Mutations at the interface between a nanobody and a bacterial superoxide dismutase

A phenylalanine on a β-strand, near a leucine from a neighbouring helix, marked the site studied on this target, an alphaproteobacterial protein annotated as a superoxide dismutase. All structures and effects on binding described here were predicted by computer, and none was measured at the bench.

The target sequence, possibly a single domain, was: MKVFVIATRNPNKPAEDFAPLMDPEADYALKLYKDGFIREIYSRTDGKGALCVVESENESSALEKLSELPLAKAGLLSFEVYGTSAYRGMIRGI

The starting nanobody was: QVQLVESGGGLVQAGGSLRLSCAASGRGIVLLTKGWFRRAPGKEREFVATIHWSDGTTFYTDSVKGRFTISRDHAKNTVSLQMNSLRPEDTAVYYCAAVPWQVTTAKEEEFQYWGQGTRVTVSA

Predicted complex (target, then binder):
């Protein structure tokens, strides 16, 4: 299942809480990409976090893996998750 | 929009047990910390227990340790509080609470979403 994820940095925490975790966060996100979990990842242009597409069995499994991210463990990251299936209009017969 | 709905409250004798349940509804935002607070008659609302939704880490106020167990069910999107060895001082309205981030504090101001509460009465 493709799960679409909006990750948002905690707006109630100062920049000093994020700074020491930014490189570990990037390292762990790269690991999740190389493992085939994160399929696409982008920085949001509003500066509030990231948008990614992950491969997972379901939304709950996706969340468990996303919560391993250093920022999530530190209470600095929250998620919106949207599980998907094949778009009917694209897979219907001609 | 997120809604929290408690159930399982009631009247029980001291030494008895009750199980509270809290169902979360709404799509999108994931509530990474969920828990229970309570308000006894004439008192301020106090922390009871929390659980981190992803890894299952739990925190308890001292007065309930060993008697209460918080648990989660990902499939039902519920958090539960098993209350054993109940005492008259456990009498309160119990509130389900949640927040999008993992928090380790017992402070009620860290929680953004609240249920309506369920009454628990423990008779002597």
């Amino acid at each position: 299942m493709k799960v679409f994820v909006i990750a948002t940095r905690n707006p109630n925490k100062p920049a000093e809480d994020f700074a020491p975790l930014m490189d570990p966060e990037a390292d762990y996100a790269l690991k999740l990409y190389k493992d085939g979990f994160i399929r696409e990842i982008y920085s949001r242009t509003d500066g509030k976090g990231a948008l990614c597409v992950v491969e997972s069995e379901n939304e709950s499994s996706a969340l468990e893996k996303l919560s391993e991210l250093p920022l999530a463990k530190a209470g600095l990251l929250s998620f919106e998750v949207y599980g998907t299936s094949a778009y009917r209009g694209m897979i219907r017969g001609i | 929009q997120v809604q929290l709905v408690e159930s399982g409250g009631g009247l029980v004798q001291a030494g008895g047990s009750l199980r509270l349940s809290c169902a979360a509804s709404g799509r999108g935002i994931v509530l990474l910390t969920k828990g229970w607070f309570r308000r006894a008659p004439g008192k301020e609302r106090e922390f009871v227990a929390t659980i981190h939704w992803s890894d299952g880490t739990t925190f308890y106020t001292d007065s309930v340790k060993g008697r209460f167990t918080i648990s989660r069910d990902h499939a039902k999107n519920t958090v539960s509080l098993q209350m054993n060895s109940l005492r008259p001082e456990d009498t309160a309205v119990y509130y389900c609470a949640a927040v999008p981030w993992q928090v380790t504090t017992a402070k009620e101001e860290e929680f953004q979403y609240w249920g309506q509460g369920t009454r628990v009465t423990v008779s002597a």

Residues were numbered sequentially along each chain, without an antibody numbering scheme. In the starting model, Gly28 and Val30 of the binder's CDR1 loop formed backbone hydrogen bonds with target Val81 and Phe79, respectively, while Val30 and Leu32 rested against target Leu63 and Phe79. Ser54 in CDR2 reached target Ser67, and Trp101 in CDR3 lay among target Asn10, Pro11, Gly75, Leu77 and Ser78. Each trial mutated the best design so far, termed the reference, and was compared with it.

Trial 1 introduced S54A: a better predicted binder. This CDR2 position lost its hydrogen bond to target Ser67, and the alanine settled against target Leu63. Framework His74 of the binder also gained contact with target Ser60. A methyl group beside leucine may have been worth more than a hydrogen bond that competed with water. The mutation was carried forward.

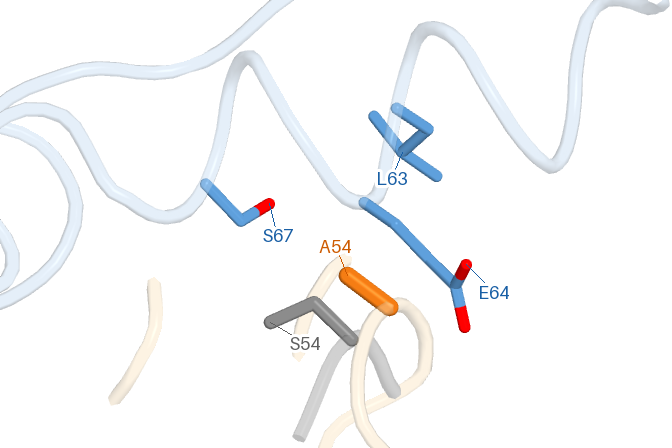
S54A beside target Leu63, Glu64 and Ser67, with the old side chain in gray, the new one in orange and target residues in blue. In every panel, a dashed line is a polar contact in that particular model; the text follows the consensus of the predictions, so the two can differ.

With G28L in trial 2, the binder was predicted to hold the target less firmly. The CDR1 glycine had only skimmed the target strand from Phe79 to Tyr82, whereas leucine lay against Tyr82. The added contact did not explain the loss, although the loop may have needed glycine's conformational freedom. Gly28 was kept.

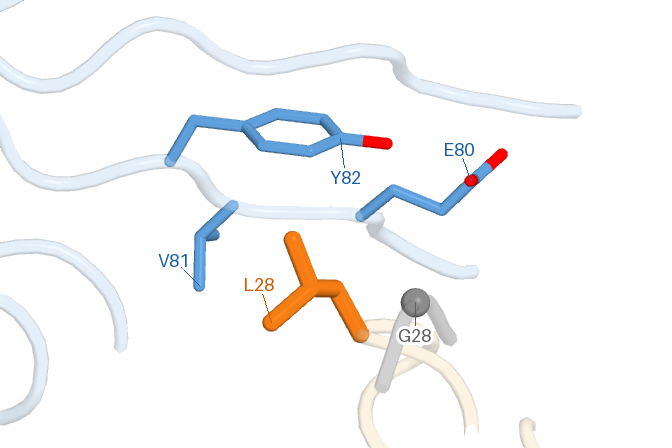
G28L with target Glu80, Val81 and Tyr82.

When R27L and P100R were made together in trial 3, the modelled nanobody bound worse. Position 27 in CDR1 remained in marginal contact with target Tyr82. In CDR3, Pro100 had grazed target Leu77 and Ser78, and arginine now leaned on Ser78 and hydrogen-bonded to it. CDR1 also gained contacts with target Glu80 and Val81. These gains left the decline unexplained, and both mutations were discarded.

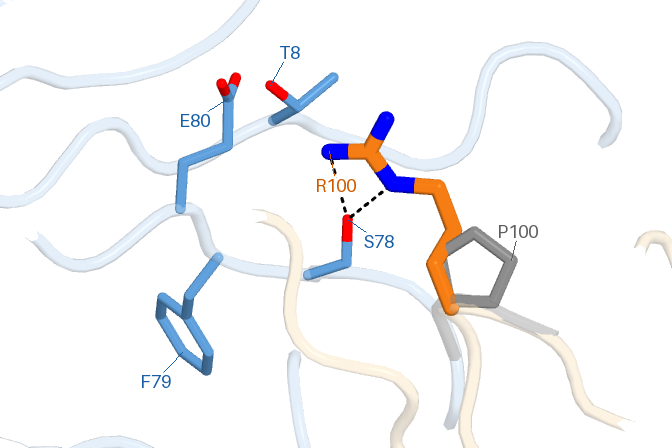
P100R with target Thr8, Ser78, Phe79 and Glu80.

For the L32N variant of trial 4, binding was expected to be far weaker than that of the reference. Leu32 had covered target Leu63 and Phe79, but asparagine merely brushed target Ser67. A polar amide was probably a poor partner for this hydrophobic patch, and a backbone hydrogen bond gained between binder Gly28 and target Val81 did not compensate. Leucine stayed.

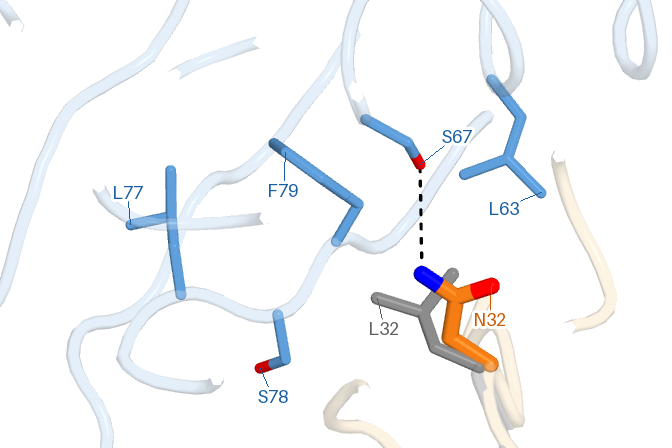
L32N with target Leu63, Ser67, Leu77, Ser78 and Phe79.

Carrying Q102I, the predicted complex of trial 5 appeared more stable than the reference. Both side chains at this CDR3 position made only light contact with target Ser67, Ala72, Lys73 and Gly75, so the contacts offered no explanation. Isoleucine may have been easier to shield from water, or its branched side chain may have steadied the loop. The variant became the reference.

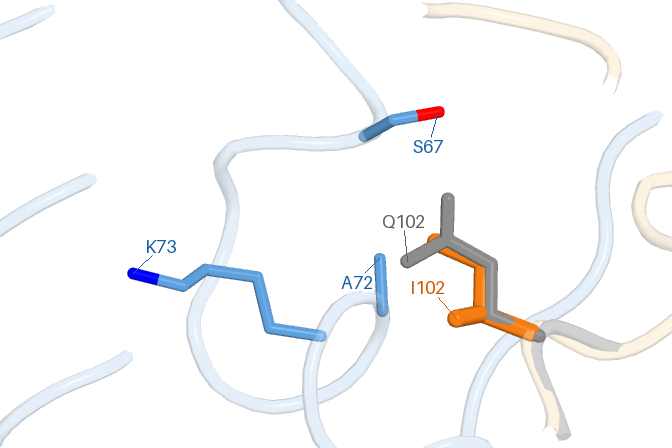
Q102I with target Ser67, Ala72 and Lys73.

Trial 6 tested V30M: a worse binder in the prediction. Methionine preserved valine's contacts with target Leu63 and Phe79, including the backbone hydrogen bond, and extended to Val81. However, binder Ala54 lost contact with Leu63, suggesting that the longer side chain disturbed the fit nearby. It was not retained.

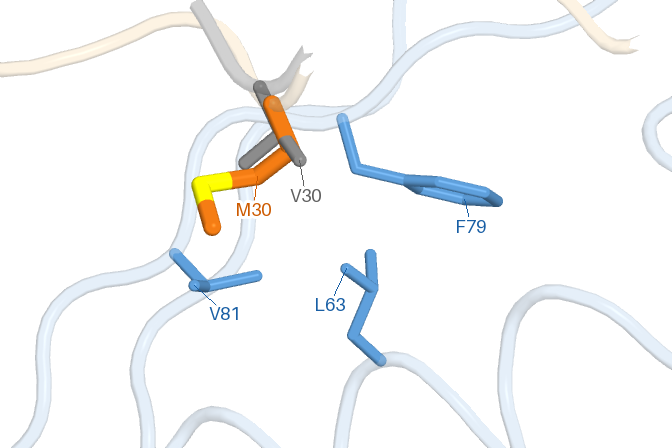
V30M with target Leu63, Phe79 and Val81.

With I29R and L32I in trial 7, the modelled binder held the target much less firmly. Ile29 had sat loosely along the target strand, whereas arginine hydrogen-bonded to its Ser78 and lay against Glu80. Position 32 exchanged target Phe79 for Leu63. Binder Val30 also lost its packing against Phe79, as did Ala54 against Leu63, although new contacts formed with target Tyr82 and Lys73. Uncovering Phe79 was a plausible cause, but neither mutation could be blamed individually, and both were dropped.

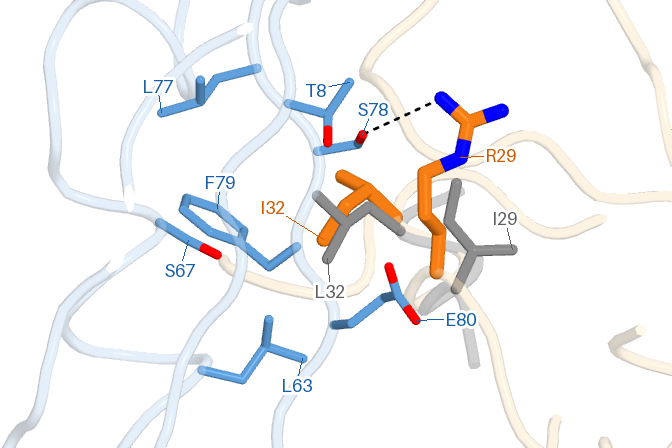
I29R and L32I with target Thr8, Leu63, Ser67 and Leu77 to Glu80.

Once V30Y was made in trial 8, the nanobody was predicted to bind far worse. Tyrosine kept the backbone hydrogen bond and the contact with target Leu63, and it added contact with target Val81 and a hydrogen bond to Glu59. Unlike valine, however, it did not pack against Phe79. The ring was probably too large to sit where valine had, and the reference stood.

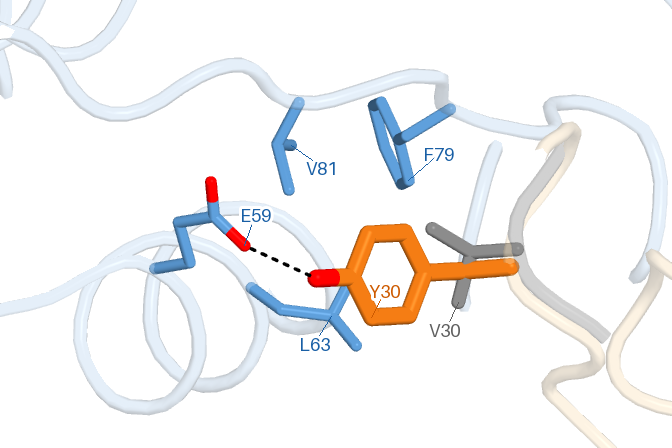
V30Y with target Glu59, Leu63, Phe79 and Val81.

For the variant with K34R and W101F in trial 9, binding was expected to be stronger than that of the reference. Position 34 in CDR1 had no persistent target contact before or after. At position 101, phenylalanine kept tryptophan's contacts with target Asn10, Gly75, Leu77 and Ser78, gave up Arg9 and Pro11, and gained Leu76. The smaller ring may have fitted these loops better, though an indirect effect of Arg34 could not be excluded. Both mutations were carried forward.

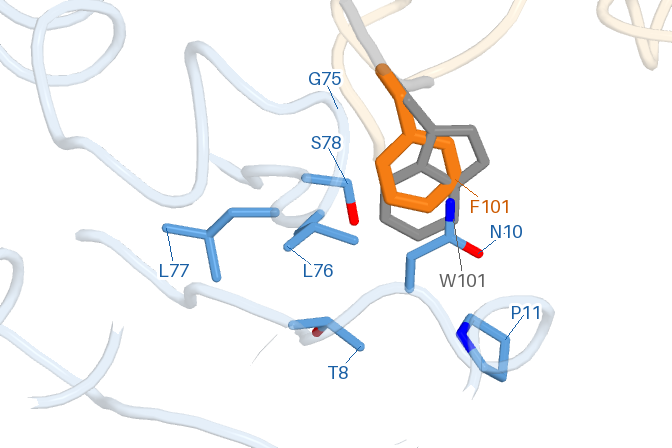
W101F with target Thr8, Asn10, Pro11 and Gly75 to Ser78.

Carrying F101Q, the modelled complex of trial 10 appeared about as stable as the reference. Glutamine still met target Asn10, Gly75 and Ser78 but relinquished Leu76 and Leu77. An aromatic ring thus seemed dispensable, perhaps because this partly polar surface also suited an amide. Phe101 remained.

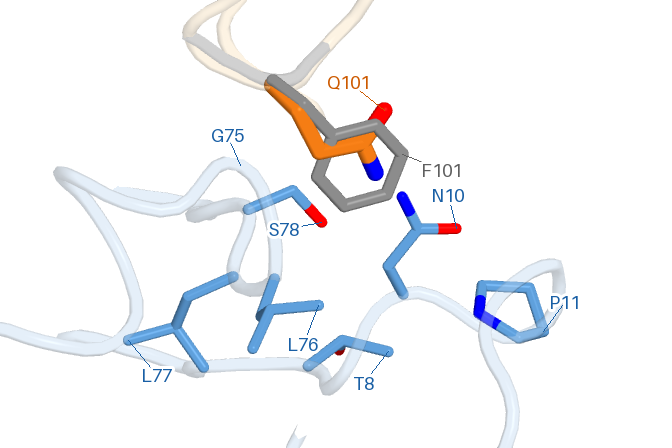
F101Q with target Thr8, Asn10, Pro11 and Gly75 to Ser78.

Trial 11 examined R27L alone: essentially no change in predicted binding. Arginine's glancing contact with target Tyr82 disappeared, and leucine found no lasting partner. The mutation was not adopted. Its neutrality pointed to P100R as the likelier liability in trial 3, although the reference had since changed.

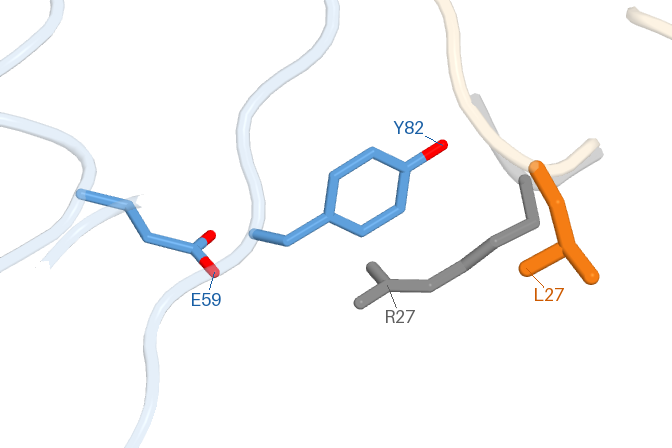
R27L with target Glu59 and Tyr82.

With G28A and L32N in trial 12, the binder's computed hold on the target was much weaker. Ala28 turned glycine's loose approach into a backbone hydrogen bond with target Val81 and contact with Tyr82, and binder Ile29 and Val30 also engaged the strand more closely. Asn32, however, lost leucine's close fit against target Phe79. Because L32N alone had been very damaging, it probably accounted for much of the loss. Neither mutation was kept.

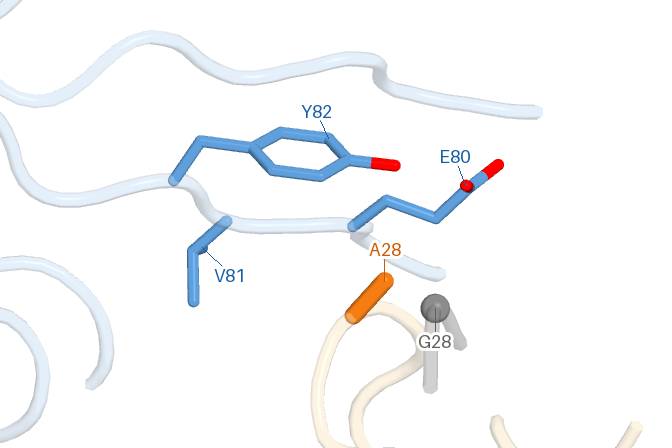
G28A with target Glu80, Val81 and Tyr82.

When V30Y was made on the updated reference in trial 13, predicted binding was far worse. Tyrosine again traded packing against target Phe79 for contact with Val81 and a hydrogen bond to Glu59. Binder Leu32 gained target Leu63, while binder His74 parted from target Ser60. Rejection in two backgrounds supported the inference that position 30 had little room for bulk.

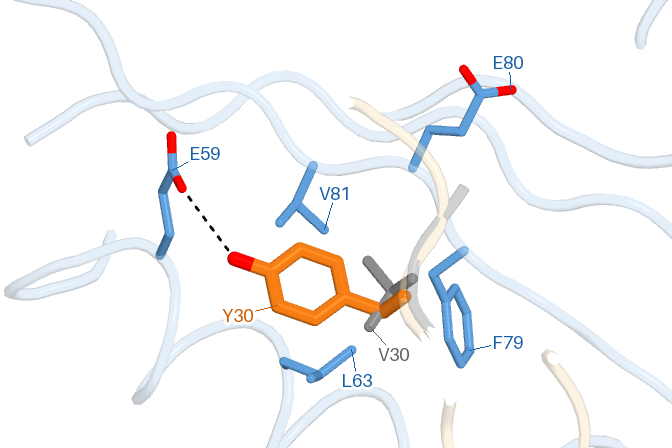
V30Y with target Glu59, Leu63, Phe79, Glu80 and Val81.

For the F101Y variant of trial 14, expected binding was on par with the reference. Tyrosine touched the same target residues as phenylalanine, namely Asn10 and Gly75 to Ser78. Its hydroxyl was apparently accommodated without benefit, and the reference was unchanged.

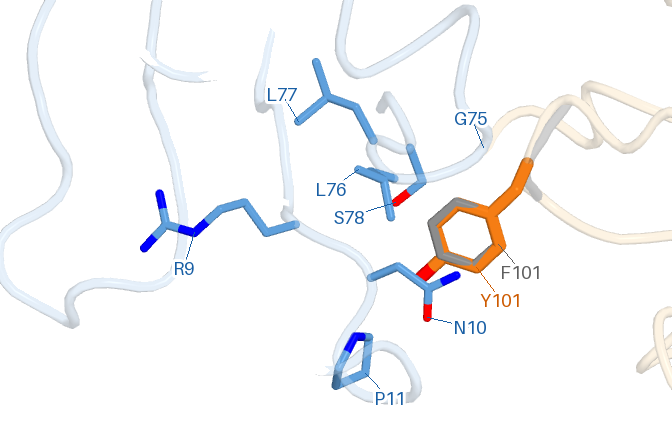
F101Y with target Arg9 to Pro11 and Gly75 to Ser78.

Carrying I102W, the complex of trial 15 was predicted to be far less stable than the reference. Isoleucine had rested lightly beside target Ser67, Ala72, Lys73 and Gly75, but the tryptophan variant could not be placed reliably on the target. The indole may have been too large, though no dependable contacts were available to confirm this. Ile102 was retained.

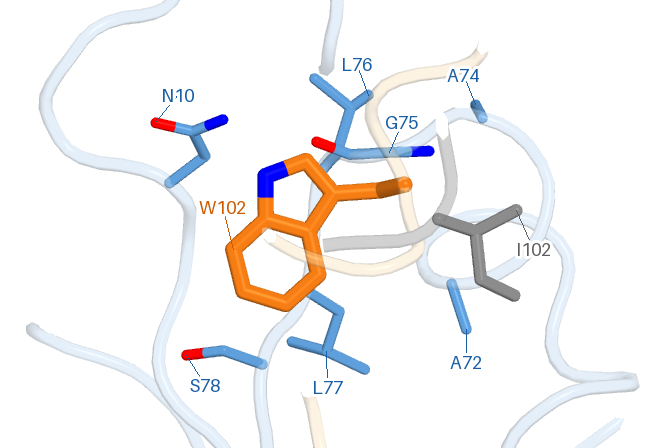
I102W, superimposed on the earlier design's pose, with target Asn10, Ala72 and Ala74 to Ser78.

Trial 16 introduced P100T: no appreciable change in computed binding. Threonine, like proline, only skirted target Leu77 and Ser78, and contacts gained between CDR1 and target Glu80 and Val81 brought no evident advantage. Proline was kept, although its rigid ring did not seem essential.

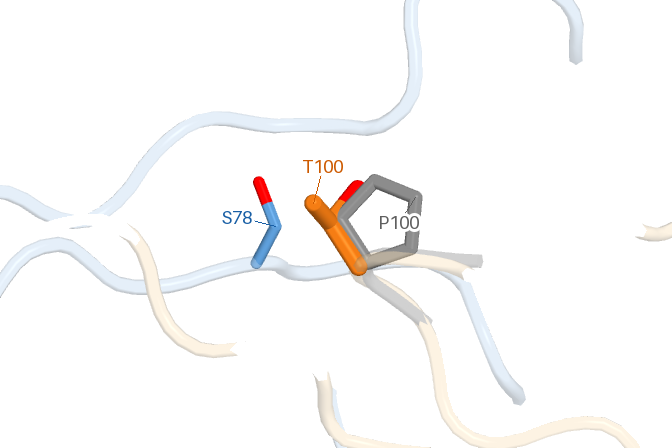
P100T with target Ser78.

With V30A in trial 17, the modelled binder held the target about as firmly as before. Alanine maintained the contacts with target Leu63 and Phe79 and the backbone hydrogen bond, while binder Gly28 gained a backbone bond to target Val81. Position 30 therefore seemed to tolerate shrinking better than enlargement. Valine stayed in the reference.

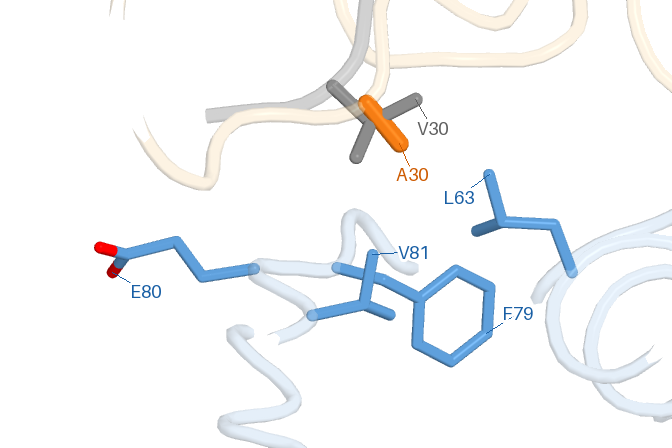
V30A with target Leu63, Phe79, Glu80 and Val81.

When H52L was made in trial 18, the nanobody was predicted to bind about equally well. Neither side chain at this CDR2 position engaged the target consistently, and a new contact between binder Ile102 and target Ala72 made no apparent difference. The mutation was set aside.

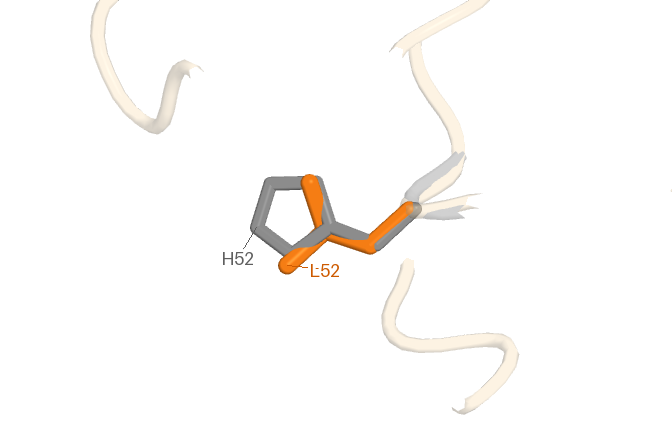
H52L, with no target residue near enough to be drawn.

The best design overall was that of trial 9, which combined K34R, S54A, W101F and Q102I. It was predicted to bind far better than the starting nanobody, and its interface was modelled with confidence.

Its sequence was: QVQLVESGGGLVQAGGSLRLSCAASGRGIVLLTRGWFRRAPGKEREFVATIHWADGTTFYTDSVKGRFTISRDHAKNTVSLQMNSLRPEDTAVYYCAAVPFIVTTAKEEEFQYWGQGTRVTVSA

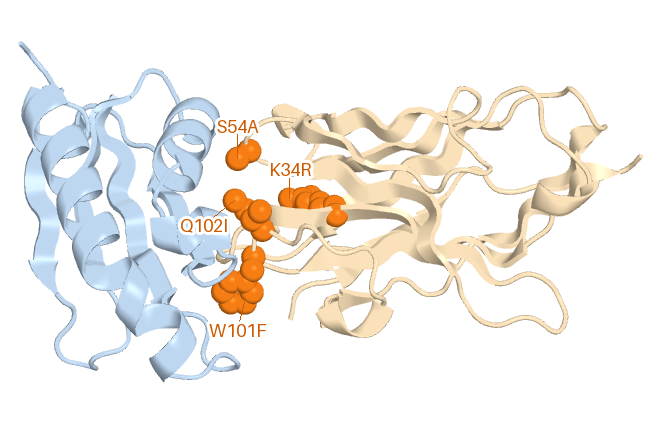
The final complex, with the target in pale blue, the binder in pale orange and side chains that differ from the start as orange spheres.

Taken together, the predictions favored a binder that covered target Leu63 and Phe79 with modestly sized hydrophobic side chains. This meant valine or alanine at binder position 30, with its backbone bonded to Phe79, leucine at 32 against the same ring, and alanine at 54 against Leu63. Framework His74 added contact with target Ser60, although it was never varied. A second patch, around target Asn10 and Gly75 to Ser78, was covered by binder position 101, where phenylalanine, tyrosine and glutamine served comparably, and isoleucine was preferred beside it at 102. The predictions argued against methionine or tyrosine at 30, asparagine at 32, leucine at 28, tryptophan at 102, the pairing of I29R with L32I and, less certainly, arginine at 100. Extra hydrogen bonds at the margins did not rescue predicted binding in any variant that lost packing against Phe79.